Client: My target is a bacterial DUF4351 domain-containing protein, possibly just one domain of it: MPYLSTIERMAIKRGFEKGRSEGRSEGRSEGQALGQAELLARILRRRFGELPAWAERRLAQATSVQLEGWTDRVLDAATLEAVFD

The starting binder is a nanobody: QVQLVESGGGVVQTGDSLMLSCTVSGHTLSDLVMGWFRQTPRKQREFVAAISLLAGYAIYGNSVKGRFTVSRDNAKNMVYLRMNSLKPEDTAVYFCAVVKDFSGSYRSPDGYEYWGQGTQVTVSS

Co-folded model of the target and the binder:
Amino acid sequence: MPYLSTIERMAIKRGFEKGRSEGRSEGRSEGQALGQAELLARILRRRFGELPAWAERRLAQATSVQLEGWTDRVLDAATLEAVFD
Amino acid sequence: QVQLVESGGGVVQTGDSLMLSCTVSGHTLSDLVMGWFRQTPRKQREFVAAISLLAGYAIYGNSVKGRFTVSRDNAKNMVYLRMNSLKPEDTAVYFCAVVKDFSGSYRSPDGYEYWGQGTQVTVSS
């Protein structure tokens, strides 16, 4: 998987902050979670390629807390599995 | 240019199930969010559900949560809305819509770029 550049990391962080802000602006955690899941899926594909079925299921069934934790790990985890630990 | 076509609407009885389909064609599919909205005469479009086509993650409007399920089939470029335990108040025209790079709320119709023409669902007592 290609290495993420500084510009790409900054764009990813801006997307995460935008999704969090949208959730607070609406007062609804579900809007925040959809935006986080969308961004997380995008980053996972850039770093690790096509997602296997198990990863897609984890994303689709995630809680907001899980999404936040996985988002915190997705830029630095060495493997796809390590993101979801 | 993205085009959306809803299908599967019809007349059903209270308590029935129905599945709507939305076929997406055009340039870009994999990084879209798709929403389902419904509208009755004299009212604004009401949010029903949304799904990230990339993540498979879905959210629902409060009035349909637990009864409706949205899903996707990326191979067929289709999104589905399965509606269980239908009630007369679910009677409406149902629209699918898509957005890429949305900056507002996924629950708001104002941010969606492309819309289907709608399919009528009527639930009789």
């Amino acid at each position: 998987m290609p290495y993420l550049s500084t510009i790409e990391r900054m764009a990813i962080k801006r997307g995460f902050e935008k999704g969090r802000s949208e959730g607070r602006s609406e007062g609804r955690s579900e809007g925040q979670a959809l935006g986080q899941a969308e961004l997380l899926a995008r980053i996972l594909r850039r770093r690790f390629g096509e997602l296997p079925a198990w990863a897609e299921r984890r994303l689709a069934q995630a809680t907001s807390v899980q999404l936040e934790g996985w988002t915190d790990r997705v830029l630095d985890a060495a493997t796809l599995e390590a993101v979801f630990d | 240019q993205v085009q959306l076509v809803e299908s599967g609407g019809g007349v059903v009885q209270t308590g029935d199930s129905l599945m709507l389909s939305c076929t997406v064609s055009g340039h870009t599919l994999s990084d879209l969010v798709m929403g389902w909205f419904r509208q009755t005469p004299r009212k604004q479009r009401e949010f029903v559900a949304a799904i990230s086509l990339l993540a498979g993650y879905a959210i629902y409007g409060n009035s349909v949560k637990g009864r409706f399920t949205v899903s996707r089939d990326n191979a067929k470029n289709m999104v589905y809305l399965r509606m269980n335990s239908l009630k007369p108040e679910d009677t409406a025209v149902y629209f699918c819509a898509v957005v890429k790079d949305f900056s507002g709320s996924y629950r708001s119709p104002d941010g969606y770029e492309y819309w289907g023409q709608g399919t009528q669902v009527t639930v009789s007592s």

How does it sit?

Consultant: Mostly along a helical stretch of the target. Numbering each chain sequentially, without an antibody scheme, the binder's Val33 in CDR1, Tyr57 and Ile59 in CDR2, and Tyr106 in CDR3 surround target Leu34. Binder Lys65 and Arg107 form salt bridges with target Glu30, and binder Asp101 with target Arg42. All structures and outcomes here are predictions, so experiments might show something different.

Client: The first mutant is Y57V with I59K. Binder Tyr57 rests on target Ala33, Leu34, Ala37 and Leu67, and Ile59 on target Glu30 and Leu34. True or false: the pair weakens predicted binding.

Consultant: True, by a large margin. No reliable pose emerges, so the new contacts are unknown. Both substitutions may remove nonpolar cover from target Leu34, but their effects can't be separated. The start remains the parent sequence, the one each mutant builds on.

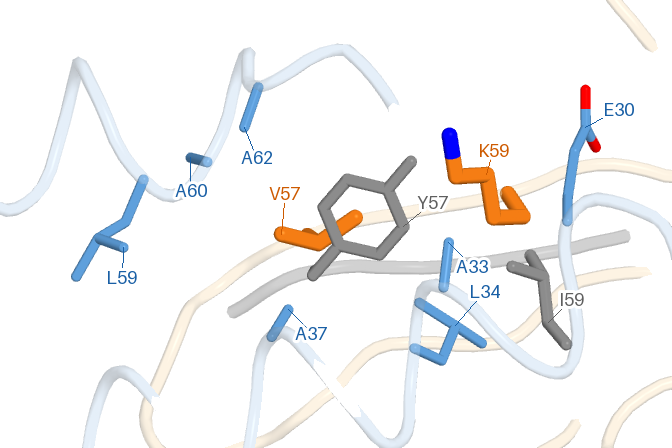
Y57V and I59K near target Glu30, Leu34 and Ala37, with old side chains gray, new ones orange and target residues blue. Dashes in these pictures mark polar contacts in a single prediction; only those that persist from model to model count as bonds in the text.

Client: Binder Leu54 lies against target Glu38, Ala41, Arg42 and Arg45, while Ser105 in CDR3 has no steady partner. Is L54F with S105G favorable or unfavorable?

Consultant: Unfavorable, in the prediction, and the binder's placement becomes uncertain. A phenyl ring may suit these charged surroundings poorly, or glycine may loosen CDR3.

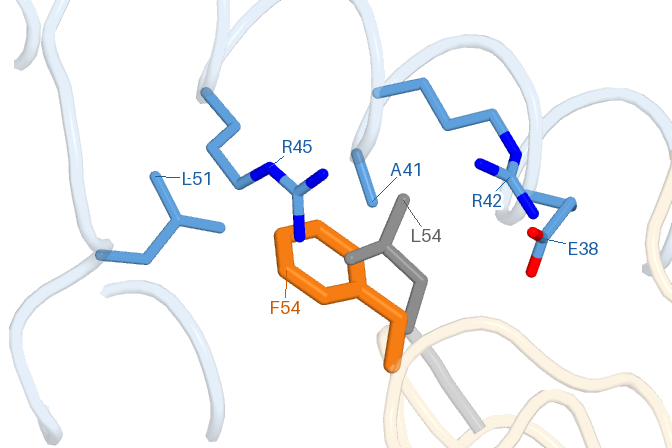
L54F beside target Glu38, Ala41, Arg42 and Arg45.

Client: Ala55 in CDR2 touches target Ala37. True or false: relative to the parent sequence, A55L would favor binding.

Consultant: False; it is predicted to disfavor binding strongly, with no dependable pose. Perhaps the loop, as it sits in this parent sequence, leaves too little room for leucine.

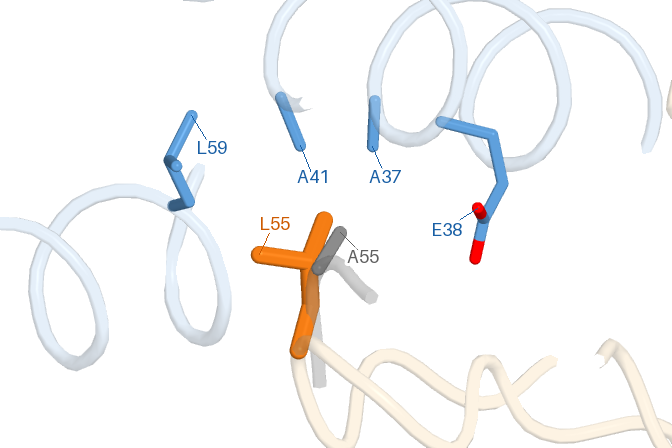
A55L near target Ala37, Ala41 and Leu59.

Client: In CDR3, Gly104 makes no lasting contact and Tyr106 covers target Leu34 and Gly35. Is the G104F, Y106M mutant predicted to be the better binder?

Consultant: No, predicted worse, and its position is unresolved. Losing a flat ring against the helix could be responsible, as could losing glycine's flexibility.

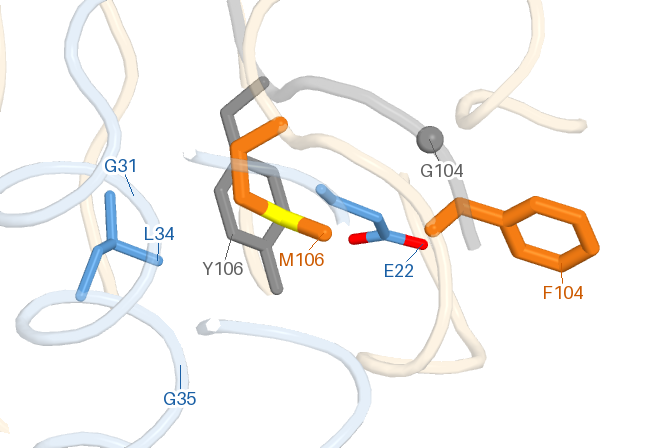
G104F and Y106M with target Glu22, Gly31, Leu34 and Gly35.

Client: Ser52 in CDR2 hydrogen-bonds to target Glu38. Is binding better after S52T, or not?

Consultant: Not. It's predicted to be worse, with no trustworthy pose. Threonine keeps the hydroxyl, so I suspect its extra methyl crowds a tight spot.

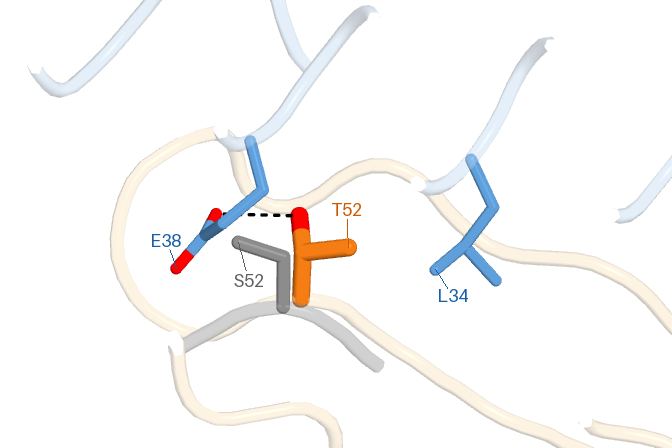
S52T beside target Leu34 and Glu38.

Client: Y57I replaces the binder's ring on target Ala33, Leu34, Ala37 and Leu67. True or false: it makes a weaker binder.

Consultant: True, predicted binding is far weaker, and the binder finds no clear placement. Hydrophobicity alone seems insufficient here. Isoleucine, like valine, branches near the backbone and probably lacks the necessary reach.

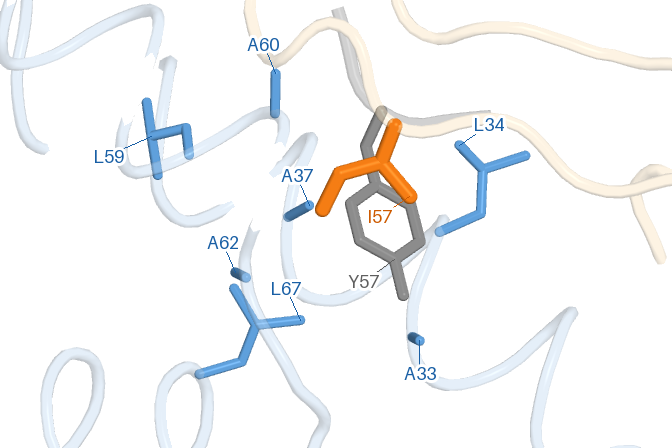
Y57I among target Ala33, Leu34, Ala37 and Leu67.

Client: S52A removes the binder hydroxyl that bonds to target Glu38. Would you call that favorable or unfavorable?

Consultant: Favorable, as modelled, so S52A enters the parent sequence. Ala52 nestles against target Leu34 and Glu38, and the backbone of binder Leu54 and Ala55 now hydrogen-bonds to that glutamate. Removing the hydroxyl may let the carboxylate settle against the loop's backbone instead.

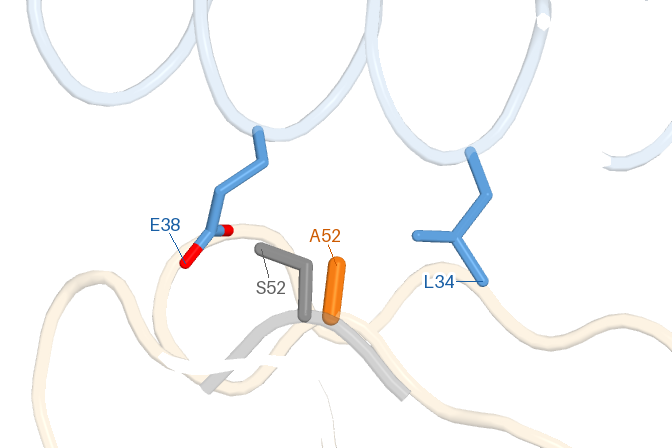
S52A with target Leu34 and Glu38.

Client: Binder Ala55 now contacts target Ala37 and Glu38, and Ile59 still meets target Glu30 and Leu34. True or false: A55L with I59R would favor binding over this parent sequence.

Consultant: False; predicted binding is much worse, without a convincing pose. Leucine may still fit poorly in this setting, and arginine may sacrifice isoleucine's packing despite the acidic neighbor.

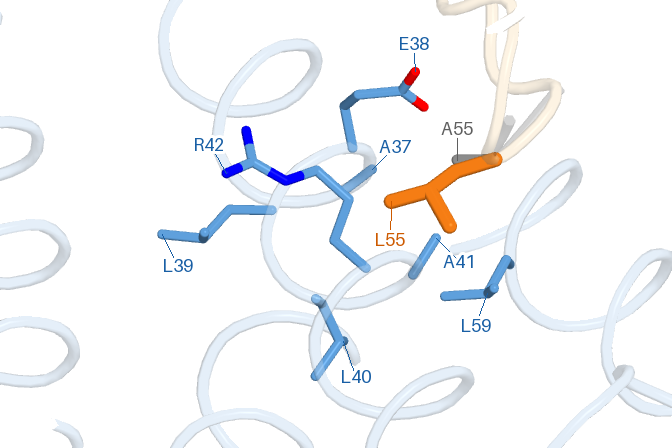
A55L overlaid on the parent's pose, near target Ala37, Glu38, Ala41 and Leu59.

Client: Binder Tyr57 currently touches target Ala33, Leu34, Ala37, Ala62 and Leu67, and Tyr106 touches target Gly31, Leu34 and Gly35. Is the Y57R, Y106F mutant predicted to bind better?

Consultant: Yes, predicted better, and both carry forward. Arg57 lies along target Ala33, Leu34 and Ala60 and hydrogen-bonds to the backbone of target Leu59, Ala60 and Ala62. Phe106 keeps tyrosine's contacts. Elsewhere, binder Asp31 gains salt bridges to target Arg42 and Arg45, and binder Leu32 a backbone hydrogen bond to target Glu38. Arginine plausibly suits the exposed carbonyls at a helix end, though this pair alone can't assign the credit.

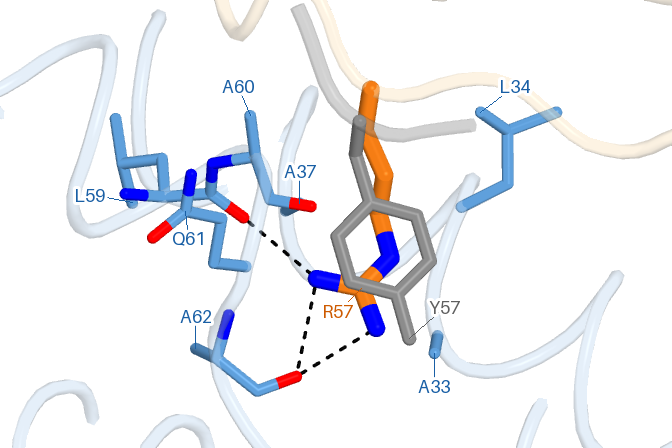
Y57R near target Ala33, Leu34, Leu59, Ala60 and Ala62.

Client: Binder Leu53 and Ala55 both bond to target Glu38 through their backbones, and Ala55 touches target Ala37 and Leu59. Is binding better after L53K with A55R, or not?

Consultant: Not. It's computed to be far worse, with no settled pose. Long, charged side chains may disturb the loop around the glutamate, and arginine would face a nonpolar patch.

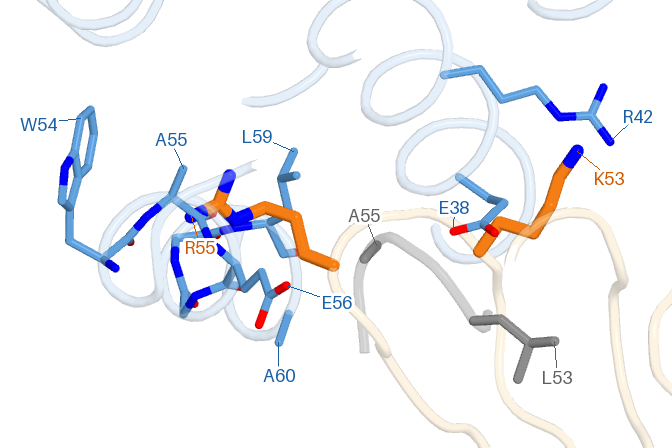
L53K and A55R overlaid on the parent's pose, with target Glu38, Arg42, Glu56 and Leu59.

Client: Binder Ala52 sits against target Leu34 and Glu38. True or false: A52G weakens binding.

Consultant: True, it is predicted weaker. Glycine only grazes those residues. The salt bridge from binder Asp31 to target Arg45 goes, and target Glu38 loses its bond to binder Leu32 and its packing with binder Leu54. Alanine's methyl apparently fills a small space and steadies its surroundings.

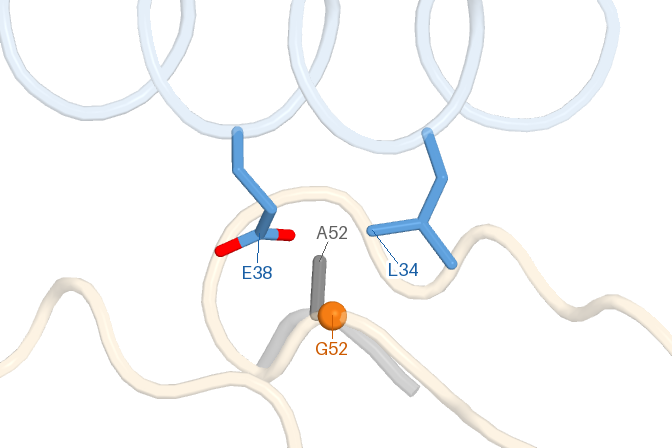
A52G beside target Leu34 and Glu38.

Client: Binder Leu54 contacts target Glu38, Ala41, Arg42 and Arg45, and Ala55 contacts target Ala37, Glu38 and Leu59. Is L54Y with A55L favorable or unfavorable?

Consultant: Strongly favorable in the prediction, and both join the parent sequence. Tyr54 leans on target Ala41, Arg45 and Glu56, hydrogen-bonding to the last. Leu55 fits among target Ala37, Ala41, Glu56 and Leu59. Both keep their backbone bonds to target Glu38, and binder Arg57 gains contact with target Ala37. Binder Asp31 loses packing on target Arg42, Leu32 its bond to target Glu38, and Arg72 a salt bridge to target Glu56.

Since A55L alone does badly in the starting design, context evidently matters. Tyr54 or the earlier substitutions may position the loop so that leucine fits.

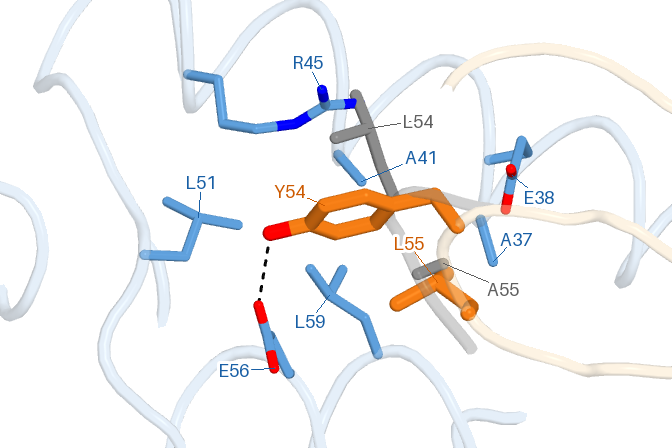
L54Y and A55L among target Ala37, Ala41, Arg45, Glu56 and Leu59.

Client: Binder Phe106 covers target Gly31, Leu34 and Gly35. True or false: reverting it with F106Y would favor binding.

Consultant: False; predicted binding is about the same, so Phe106 stays. The contacts are unchanged and the hydroxyl seems dispensable, which points to Y57R as the likelier source of that pair's earlier gain.

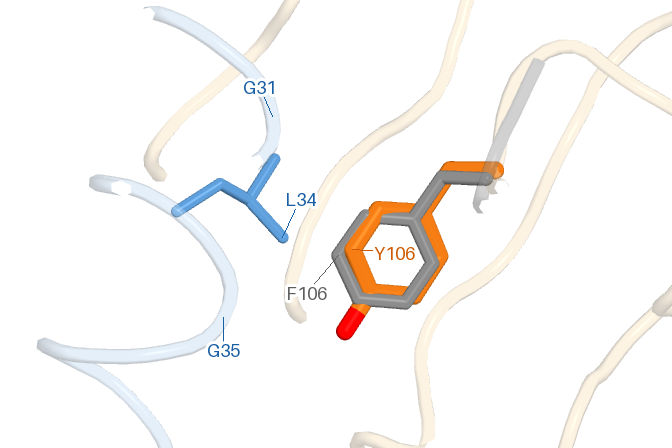
F106Y against target Gly31, Leu34 and Gly35.

Client: Leu32 in CDR1 just brushes target Glu38, while binder Arg57 spans target Ala33, Leu34, Ala37 and the backbone around Ala60. Is the L32K, R57I mutant predicted to be better?

Consultant: No, predicted worse. Ile57 touches target Leu34 and Ala60 but loses the hydrogen bonds. Lys32 brings positive charge near target Arg42, and binder Asp31 loses its bridge to target Arg45. Repulsion and lost bonds probably both contribute.

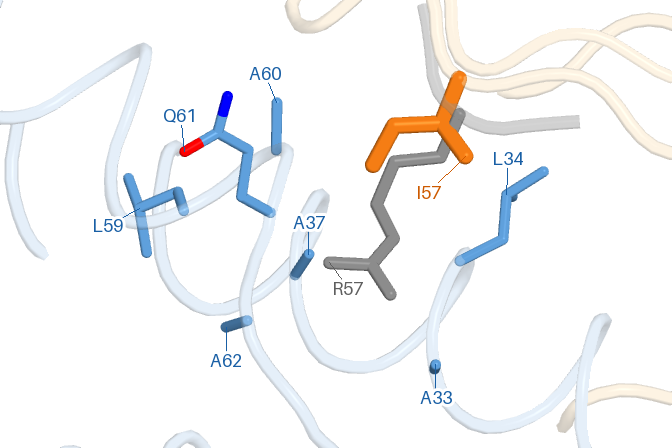
R57I near target Leu34, Leu59, Ala60 and Ala62.

Client: Binder Asp31 pairs with target Arg45 and makes a backbone hydrogen bond to target Arg42. Binder Tyr54 engages target Glu38, Ala41, Arg45 and Glu56. Is binding better after D31E with Y54D, or not?

Consultant: Not. It's expected to be far worse. Glu31 keeps the backbone bond but loses the salt bridge. Asp54 pairs with target Arg45, but gives up the ring's packing and sits near target Glu38 and Glu56, whose repulsion may outweigh that gain.

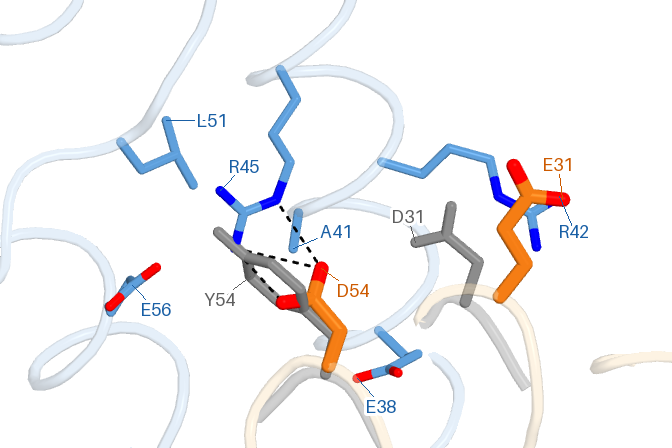
D31E and Y54D with target Glu38, Arg42, Arg45 and Glu56.

Client: Y54R replaces that same ring between target Arg45 and Glu56, and S105I replaces a binder serine that hardly reaches target Glu22. True or false: together they weaken binding.

Consultant: True, modelled binding is much weaker. Arg54 forms a salt bridge with target Glu56 but presses against the positive target Arg45, and Ile105 finds no steady partner. Binder Leu55 adds some packing, yet binder Asp31, Leu53 and Leu55 lose their backbone hydrogen bonds. My reading is that either charge at position 54 meets a like charge, though neither is tested alone.

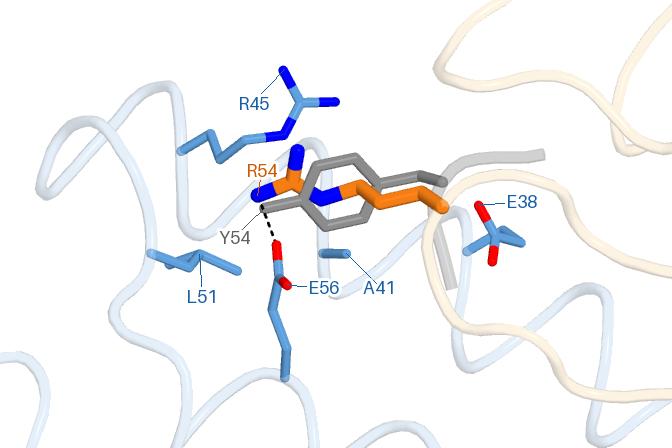
Y54R among target Glu38, Ala41, Arg45 and Glu56.

Client: Ala58 in CDR2 skims target Leu34, and Ser103 in CDR3 rests on target Lys18. Is A58Y with S103N favorable or unfavorable?

Consultant: Strongly unfavorable, as predicted. There is no reliable pose, and the modest original contacts don't explain so large a drop.

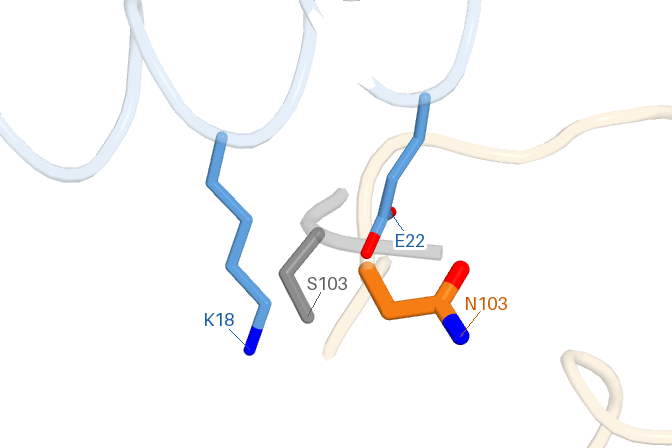
S103N overlaid on the parent's pose, near target Lys18 and Glu22.

Client: Which design comes out best overall?

Consultant: The one carrying S52A, L54Y, A55L, Y57R and Y106F, with a confidently modelled interface and far better predicted binding than the start: QVQLVESGGGVVQTGDSLMLSCTVSGHTLSDLVMGWFRQTPRKQREFVAAIALYLGRAIYGNSVKGRFTVSRDNAKNMVYLRMNSLKPEDTAVYFCAVVKDFSGSFRSPDGYEYWGQGTQVTVSS

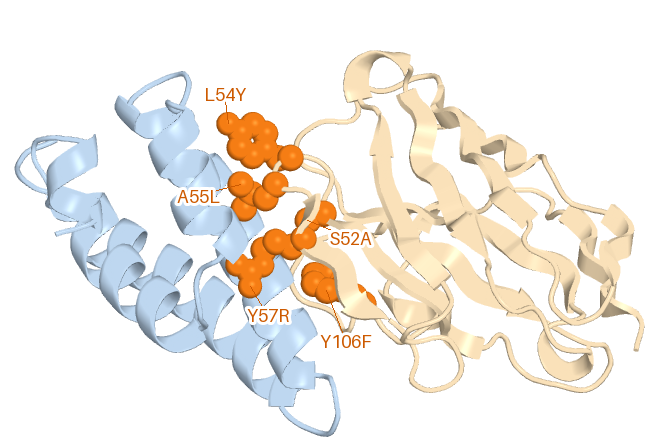
The whole final complex, with the target pale blue, the binder pale orange and side chains that differ from the start as orange spheres.

Client: So what does this target want from a binder?

Consultant: The predictions favor a CDR2 whose backbone holds target Glu38, with nonpolar cover over target Leu34. On the binder, that means a small alanine at 52, a tyrosine at 54 that both packs and hydrogen-bonds, and a long arginine at 57 reaching the target's backbone. Leucine at 55 is favored only in that company. Either phenylalanine or tyrosine serves at 106. Around these, binder Val33, Ile59 and Phe102 add packing, while Asp31 pairs with target Arg45, and Lys65 and Arg107 with target Glu30.

The predictions disfavor glycine or threonine at binder position 52 and short, branched side chains at 57. More tentatively, since those substitutions come in pairs, they also argue against either charge at 54 and positive charge at 32, 53, 55 or 59.